A phenylalanine sat among the valines, leucines and prolines of a largely nonpolar site on pyridoxamine 5'-phosphate oxidase from Nocardia, the target of a 79-residue minibinder. All structures and binding changes here came from a model's prediction of each variant's interface, not from measurement.

Target sequence: MSAQDLPPELVDIIGGYDLAFLVSIGDLGPHTTPHHPVLDTNRFRIPAPGPVTCRNITANPAVTLLWPPATPTGHVLIIDGHAALDDDFTLEVVPTQAVLHHTGTAGAMSRRCGDCRRFNLAPPYMLGRTNRLPHGTGR

Starting binder: MNEEDLSDEELRQLRRRDLHLRIVHDLVMFYVENGLDPLDLPKGSVVVAFEGDRAVVDIKETVPIDVAERIIEIVKANN

In silico complex, binder last:
Amino acid sequence: MSAQDLPPELVDIIGGYDLAFLVSIGDLGPHTTPHHPVLDTNRFRIPAPGPVTCRNITANPAVTLLWPPATPTGHVLIIDGHAALDDDFTLEVVPTQAVLHHTGTAGAMSRRCGDCRRFNLAPPYMLGRTNRLPHGTGR
Amino acid sequence: MNEEDLSDEELRQLRRRDLHLRIVHDLVMFYVENGLDPLDLPKGSVVVAFEGDRAVVDIKETVPIDVAERIIEIVKANN
Repeated sequence: MSAQDLPPELVDIIGGYDLAFLVSIGDLGPHTTPHHPVLDTNRFRIPAPGPVTCRNITANPAVTLLWPPATPTGHVLIIDGHAALDDDFTLEVVPTQAVLHHTGTAGAMSRRCGDCRRFNLAPPYMLGRTNRLPHGTGR
Repeated sequence: MNEEDLSDEELRQLRRRDLHLRIVHDLVMFYVENGLDPLDLPKGSVVVAFEGDRAVVDIKETVPIDVAERIIEIVKANN
């Protein structure tokens, strides 16, 4: 799996965010932890993701990063991706989709949100064939 | 690719993930809107679990009562 270049506009947008919540899929349900991901070479790096996250992504690499806005009028940044661990237990997330949601809207997590900006970041080979679990949310 | 191609188990995992993400989103926004630090959104002080397809929440006694009441409302509103 290779990361493609992120649109420069998206890179600029990401630069306005700091704290993220990393959501992974676990056998007992979703697991969420706070992090400060670093964007490096078109992928996010998260050092020391924690033991539950490590176990979860080993079984299912699908993750979501959710950044709250700095102000109440800003947008939530949501990035879906695929996670893998490096040898030093740093988590790498290759983005597959990014969405900017209007805050406070009940439909903000829906892919049909008309007030949302969407970026399709998936490599072409992933668009034609999908693992049912990681792809089915579209979120 | 399409939701129609997913097994019943896969659909259930999607629903749980979607519900969980909505709750995280709404809790985060509650903190931001009220001048609270989202980093203080509790590790383990708010534990979201699932009873079937419904989200349930346990909140530690250290969370101020007015904040805890809002958290409960947020979780309920998403079910």

The binder's first helix lay across target strands bearing F21, V23, L66 and V76, and the following loop reached target L19 and P34. Each design was compared with its parent, the best binder up to that point. Mutated positions always refer to the binder.

## Design 1: position 28

V to I at position 28 enlarged a helix residue resting against target F21, L66 and P68. With this mutation, the modelled complex seemed more loosely bound. Isoleucine kept those neighbours, but the binder shifted and its V32 lost target T71, suggesting little room for an extra carbon.

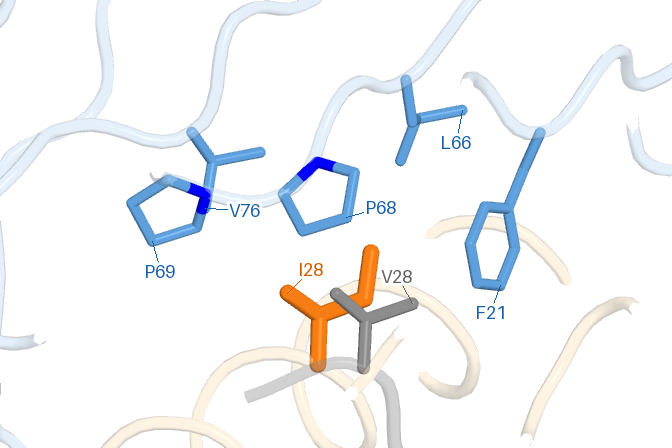
V to I at position 28 near target F21, L66 and P68, with the old side chain gray, the new one orange and target residues blue. The close-ups each come from a single predicted structure, whose polar contacts are dashed; some don't hold up in repeat predictions, and the text doesn't count them.

## Design 2: positions 3 and 10

E to Q at position 3 changed a loop residue that grazed target G136, and E to D at position 10 shortened a helix residue with no steady contact. The pair was predicted to weaken binding, with some doubt. Neither new residue engaged the target, leaving it unclear why binder H25 lost target M109.

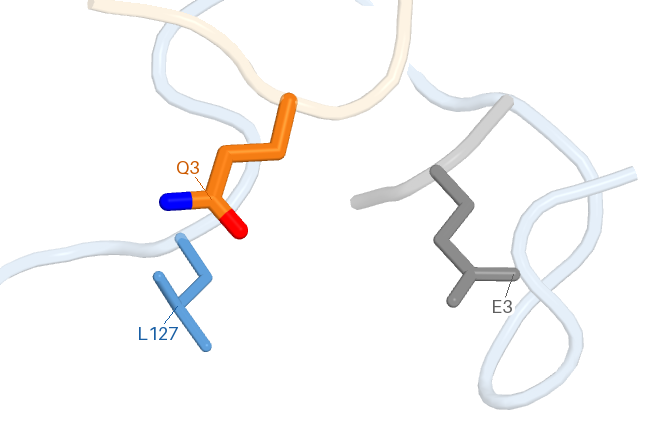
E to Q at position 3 near target L127, with the parent laid onto the new pose.

## Design 3: position 43

K to R at position 43 replaced a loop lysine lying against target P34. Relative to the parent, this design was predicted to bind worse. It could not be placed reliably; perhaps the bulkier cationic group fitted poorly.

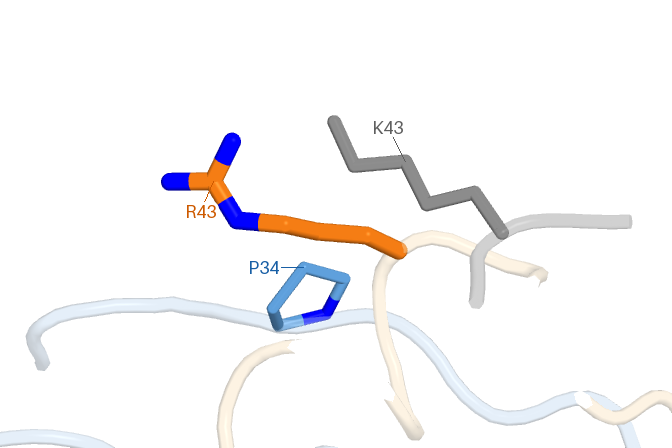
K to R at position 43 beside target P34.

## Design 4: positions 3 and 18

E to L at position 3 came with D to E at position 18, in the helix. The old residues had only brushed the target, E3 at G136 and D18 at T137 and R139. The complex was expected to form less readily. Neither replacement made steady contact, the binder moved, and its V32 left target T71. Either mutation could have been responsible.

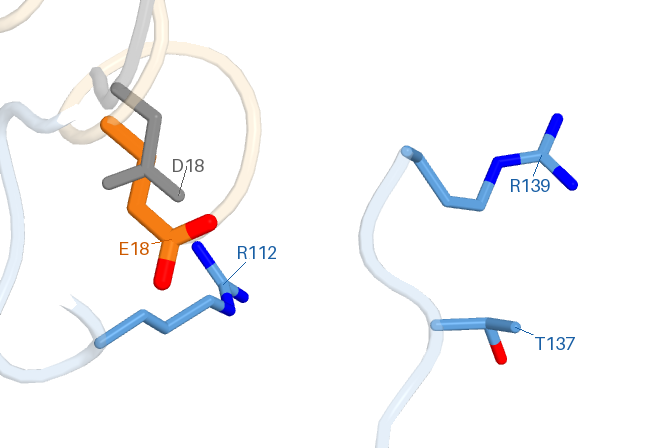
D to E at position 18 near target R112, T137 and R139.

## Design 5: positions 25 and 32

H to Y at position 25 altered a helix contact with target V76 and M109, and V to K at position 32 altered one with target T71 and P72. We expected weaker binding than the parent's from this variant's model. In a shifted pose, Y25 added target T103, K32 hydrogen-bonded to the target P69 backbone, and binder V24 gained target T32. Losing valine's nonpolar packing may have outweighed these gains, though neither mutation was tested alone.

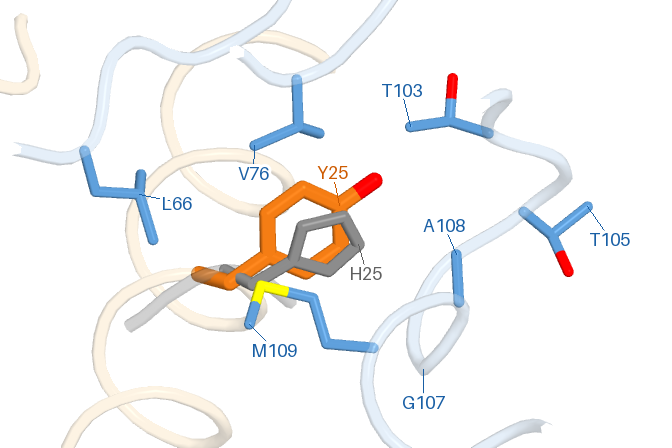
H to Y at position 25 near target V76, T103 and M109.

## Design 6: positions 14 and 20

L to Q at position 14 changed a helix residue without a steady partner, while H to F at position 20 replaced a histidine that met target P30 and hydrogen-bonded to target T32. The modelled complex seemed far more loosely bound. No reliable pose emerged. Phenylalanine cannot make that hydrogen bond, a plausible but unisolated cause.

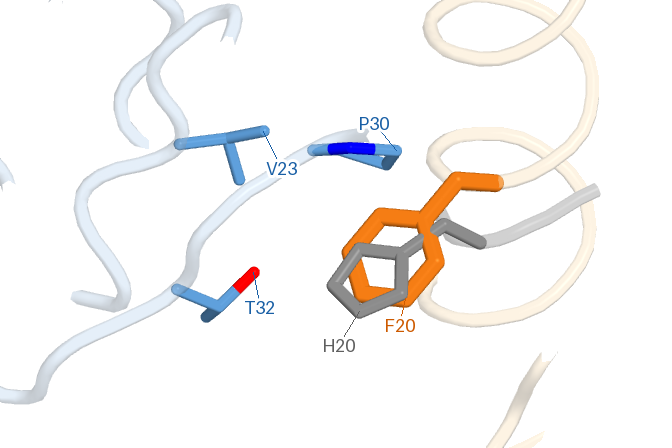
H to F at position 20 near target V23, P30 and T32.

## Design 7: position 43

K to E at position 43 reversed the charge of the loop residue against target P34. This was predicted to strengthen binding, and the design became the parent. Glutamate only skimmed target H31, T32 and T33, so the benefit may have come from charge rather than packing.

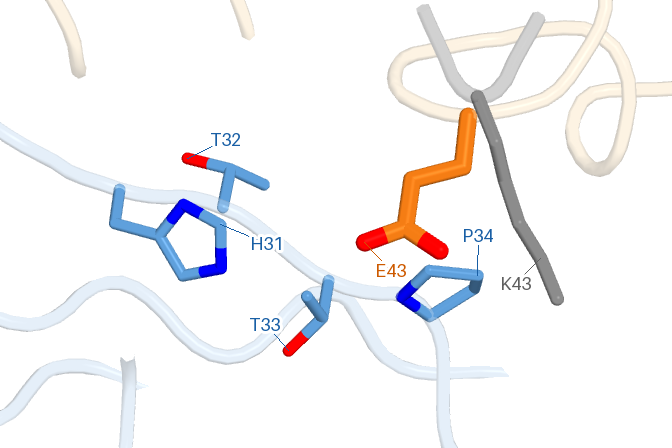
K to E at position 43 beside target H31, T32, T33 and P34.

## Design 8: position 18

D to A at position 18 removed a helix carboxylate that just reached target H135. Relative to the parent, predicted binding was far worse. The binder had no dependable placement, which so faint a contact did not explain.

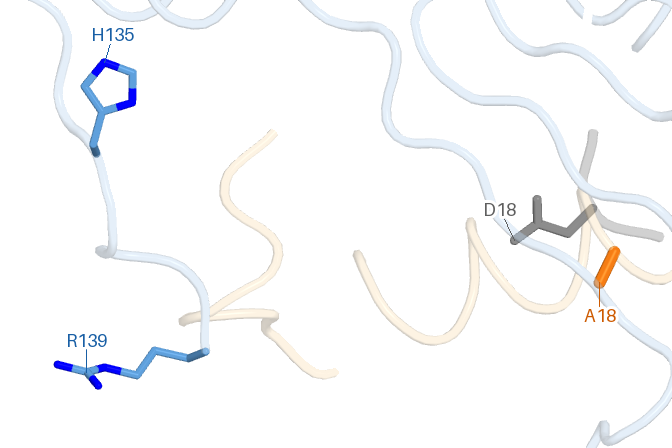
D to A at position 18 near target H135 and R139.

## Design 9: positions 13 and 39

Q to F at position 13 changed a helix residue touching target I25, and L to H at position 39 changed a loop residue nestled against target L19 and P34. The complex was expected to form far less readily. Its pose was uncertain. Polar histidine may have suited that nonpolar patch poorly, although F13 could also have contributed.

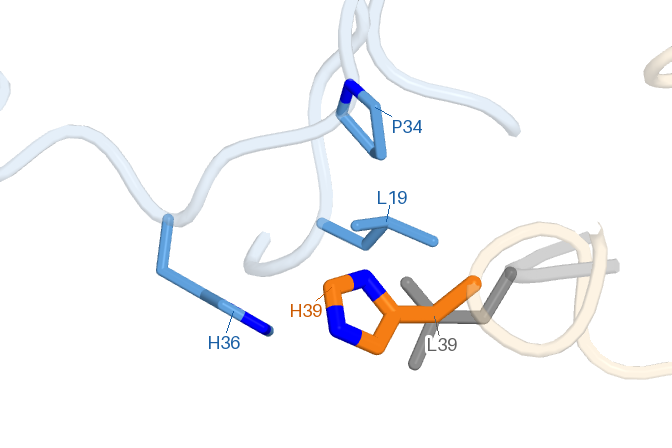
L to H at position 39 near target L19, P34 and H36.

## Design 10: positions 16 and 18

R to F at position 16 accompanied D to H at position 18. On the helix, R16 had leaned on target P30 and D18 had grazed target H135. Expected binding was much weaker than the parent's. No trustworthy pose showed why, but every design replacing D18 had fared worse, hinting that aspartate mattered.

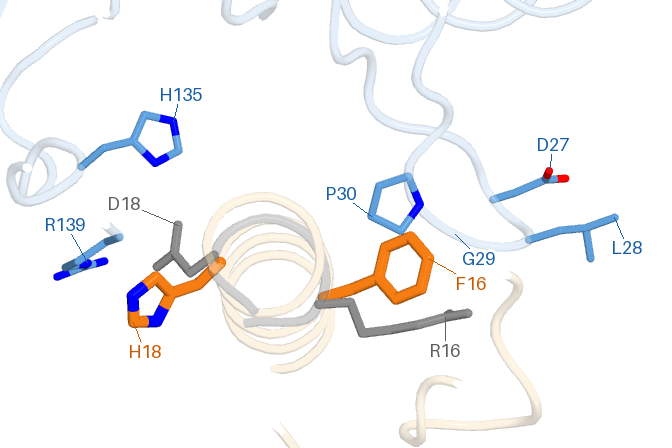
R to F at position 16 and D to H at position 18, laid onto the parent's pose near target P30 and H135.

## Design 11: position 24

V to L at position 24 lengthened a helix residue that scarcely reached target T32 and L66. The modelled complex seemed far more tightly bound, and the mutation was carried forward. Leucine settled against target F21 and L66, probably filling hydrophobic space that valine had left open.

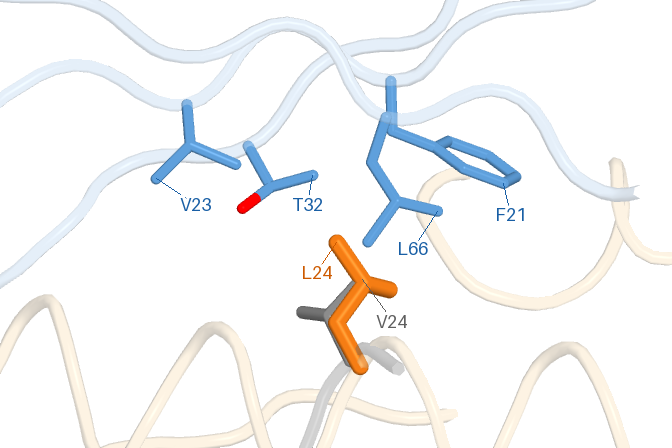
V to L at position 24 among target F21, V23, T32 and L66.

## Design 12: position 43

E to D at position 43 shortened a loop residue that now lacked steady target contact. This was predicted to leave binding about unchanged, so the parent stayed. Aspartate lightly brushed target H31 through P34, consistent with charge mattering more than length.

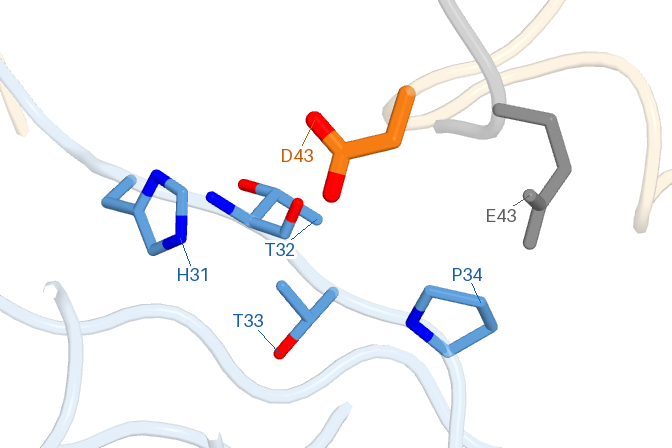
E to D at position 43 beside target H31, T32, T33 and P34.

## Design 13: positions 25 and 42

H to F at position 25 changed the helix residue facing target V76, H101 and M109, while P to G at position 42 removed a loop ring lying on target F21, T32 and P34. The design was predicted to bind better and became the parent. F25 kept histidine's partners, G42 only grazed target T32 and P34, and binder L41 gained target F21. A more hydrophobic ring, a more flexible loop, or both may have helped.

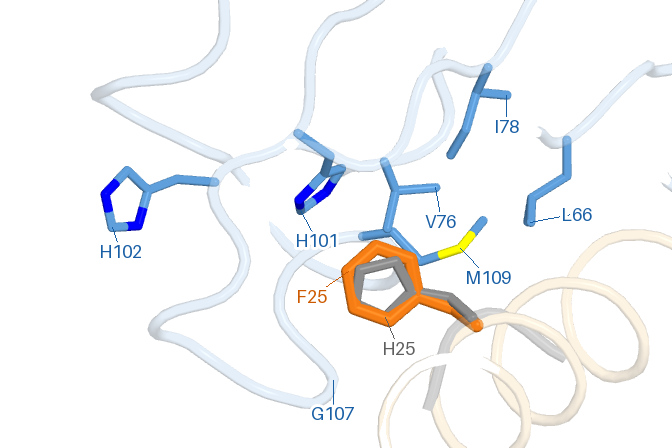
H to F at position 25 near target V76, H101 and M109.

## Design 14: position 28

V to E at position 28 put a charge where valine met target F21, L66 and P68. The complex was expected to form much less readily. No reliable pose was found, plausibly because burying a carboxylate among nonpolar groups is costly.

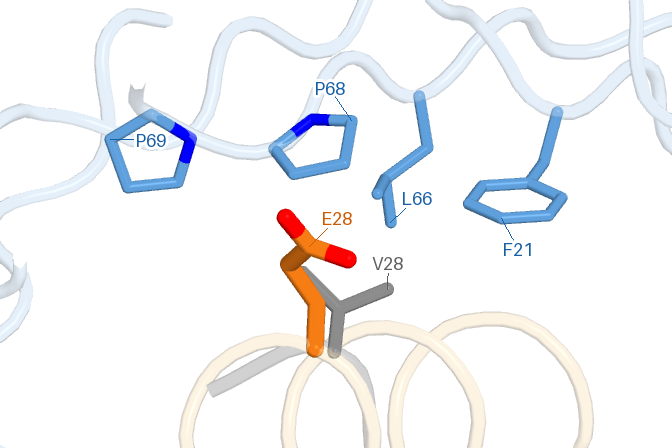
V to E at position 28, laid onto the parent's pose near target F21, L66 and P68.

## Design 15: positions 20 and 41

H to E at position 20 came with L to F at position 41. H20 had touched target V23 and P30 and hydrogen-bonded to target T32, while loop residue L41 had rested on target F21. Expected binding fell far below the parent's. E20 kept target P30 and the hydrogen bond but lost V23, F41 found no steady partner, and the shifted binder's P38 left target P68. Lost packing at either position could have been the cause.

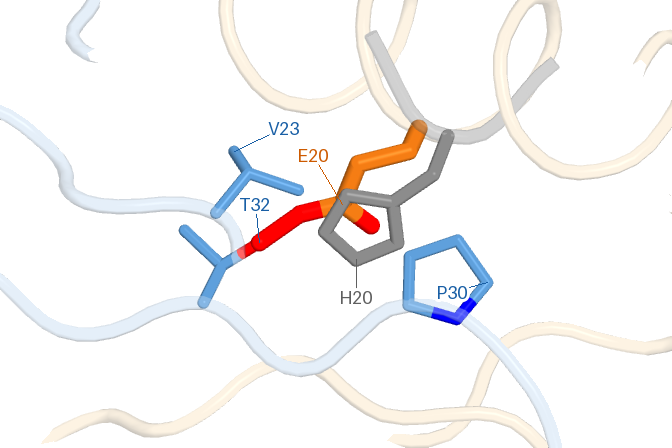
H to E at position 20 near target V23, P30 and T32.

## Design 16: positions 21 and 43

L to A at position 21 trimmed a helix residue seated on target V23 and T64, and E to K at position 43 restored lysine where glutamate skimmed target P34. The modelled complex seemed much more loosely bound. A21 merely grazed target L66, K43 had no steady contact, and binder V32 lost target T71. Lost leucine packing probably compounded the return to a less favorable charge.

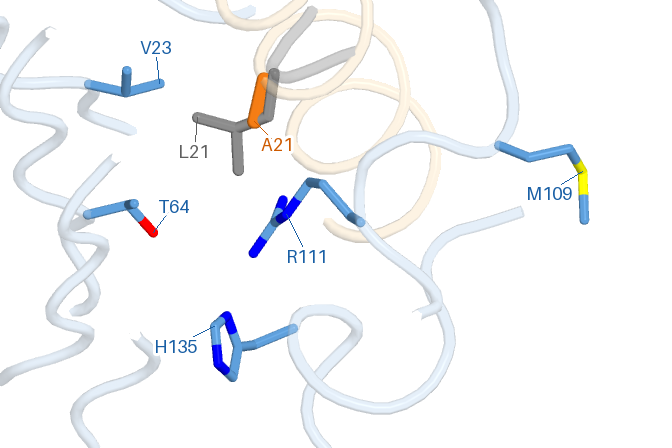
L to A at position 21 near target V23 and T64.

## Design 17: position 25

F to M at position 25 replaced the ring against target V76, H101 and M109 with a flexible chain. Binding was predicted to stay about the same, and phenylalanine was retained. Methionine kept those contacts and added target I78, suggesting that nonpolar bulk sufficed without aromaticity.

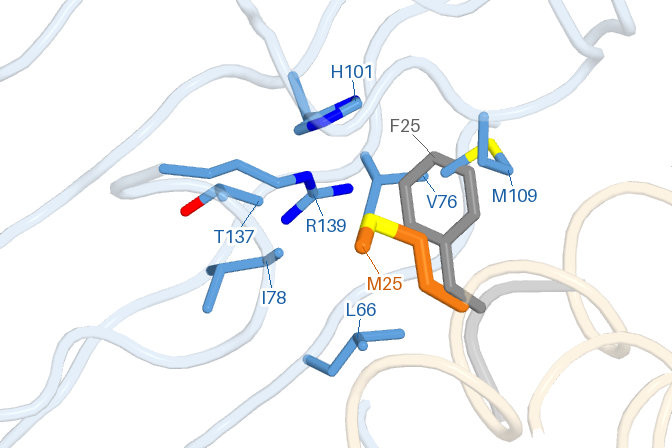
F to M at position 25 near target V76, I78, H101 and M109.

## Design 18: position 22

R to K at position 22 swapped a helix residue in faint contact with target M109. Predicted binding roughly matched that of the parent, which was kept. Lysine lay against target S110 and hydrogen-bonded to it, perhaps gaining little over bonding with water.

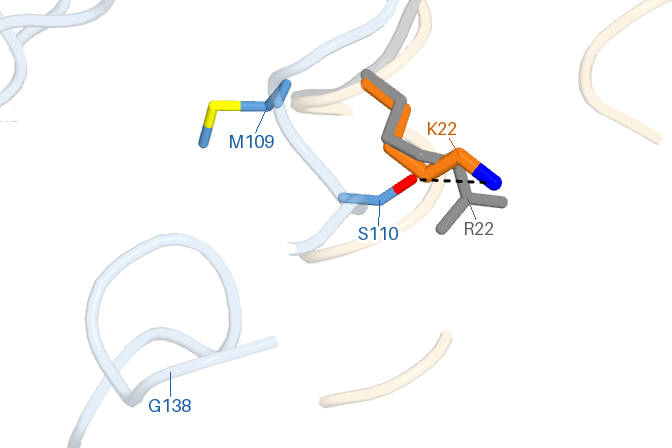
R to K at position 22 near target M109 and S110.

## Design 19: positions 24 and 28

L to S at position 24 and V to L at position 28 changed helix neighbours that shared target F21 and L66, with V28 also touching target P68. The complex was expected to form far less readily. Its pose was unresolved. Small, polar serine probably sacrificed packing, and leucine may have crowded position 28.

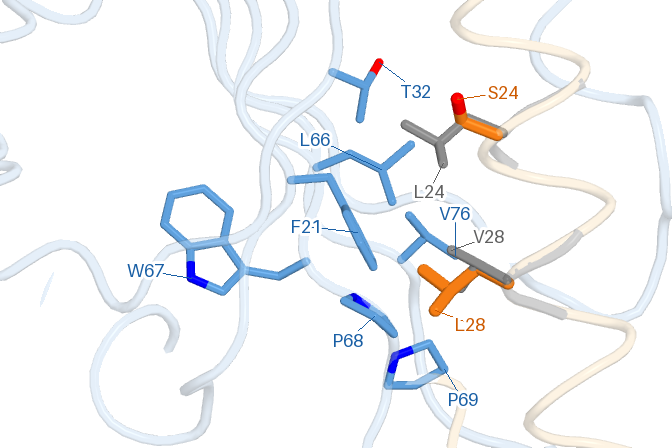
L to S at position 24 and V to L at position 28, laid onto the parent's pose near target F21, L66 and P68.

## What the predictions favored

Design 13 was the best overall, with a confidently modelled interface and far better predicted binding than the start. It carried V to L at position 24, H to F at position 25, P to G at position 42 and K to E at position 43.

Final binder: MNEEDLSDEELRQLRRRDLHLRILFDLVMFYVENGLDPLDLGEGSVVVAFEGDRAVVDIKETVPIDVAERIIEIVKANN

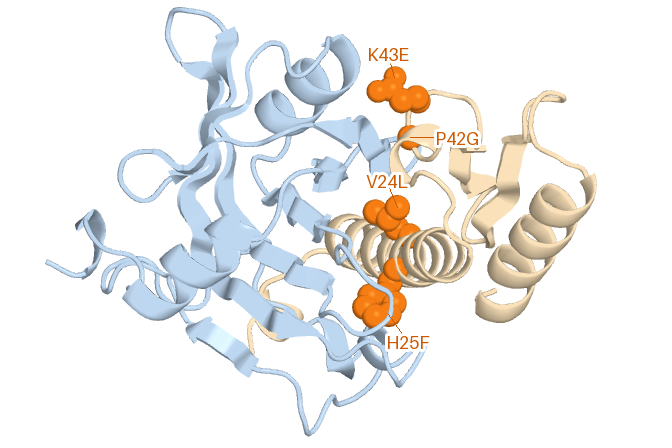
The final complex, with the target pale blue, the binder pale orange and side chains differing from the start as orange spheres.

The predictions favored a closely fitted nonpolar helix face over target F21 and L66, with leucine at position 24 and compact valine at 28. Phenylalanine or methionine suited position 25, against target V76 and M109. Evidence from paired mutations also supported keeping binder H20 for both packing and its hydrogen bond to target T32, along with nonpolar binder residues L21, V32, L39 and L41. At the edges, the predictions preferred either acidic residue at 43 and aspartate at 18, despite their sparse contacts.

They argued against extra bulk or negative charge at 28, positive charge at 43, and small or polar replacements for the interface leucines.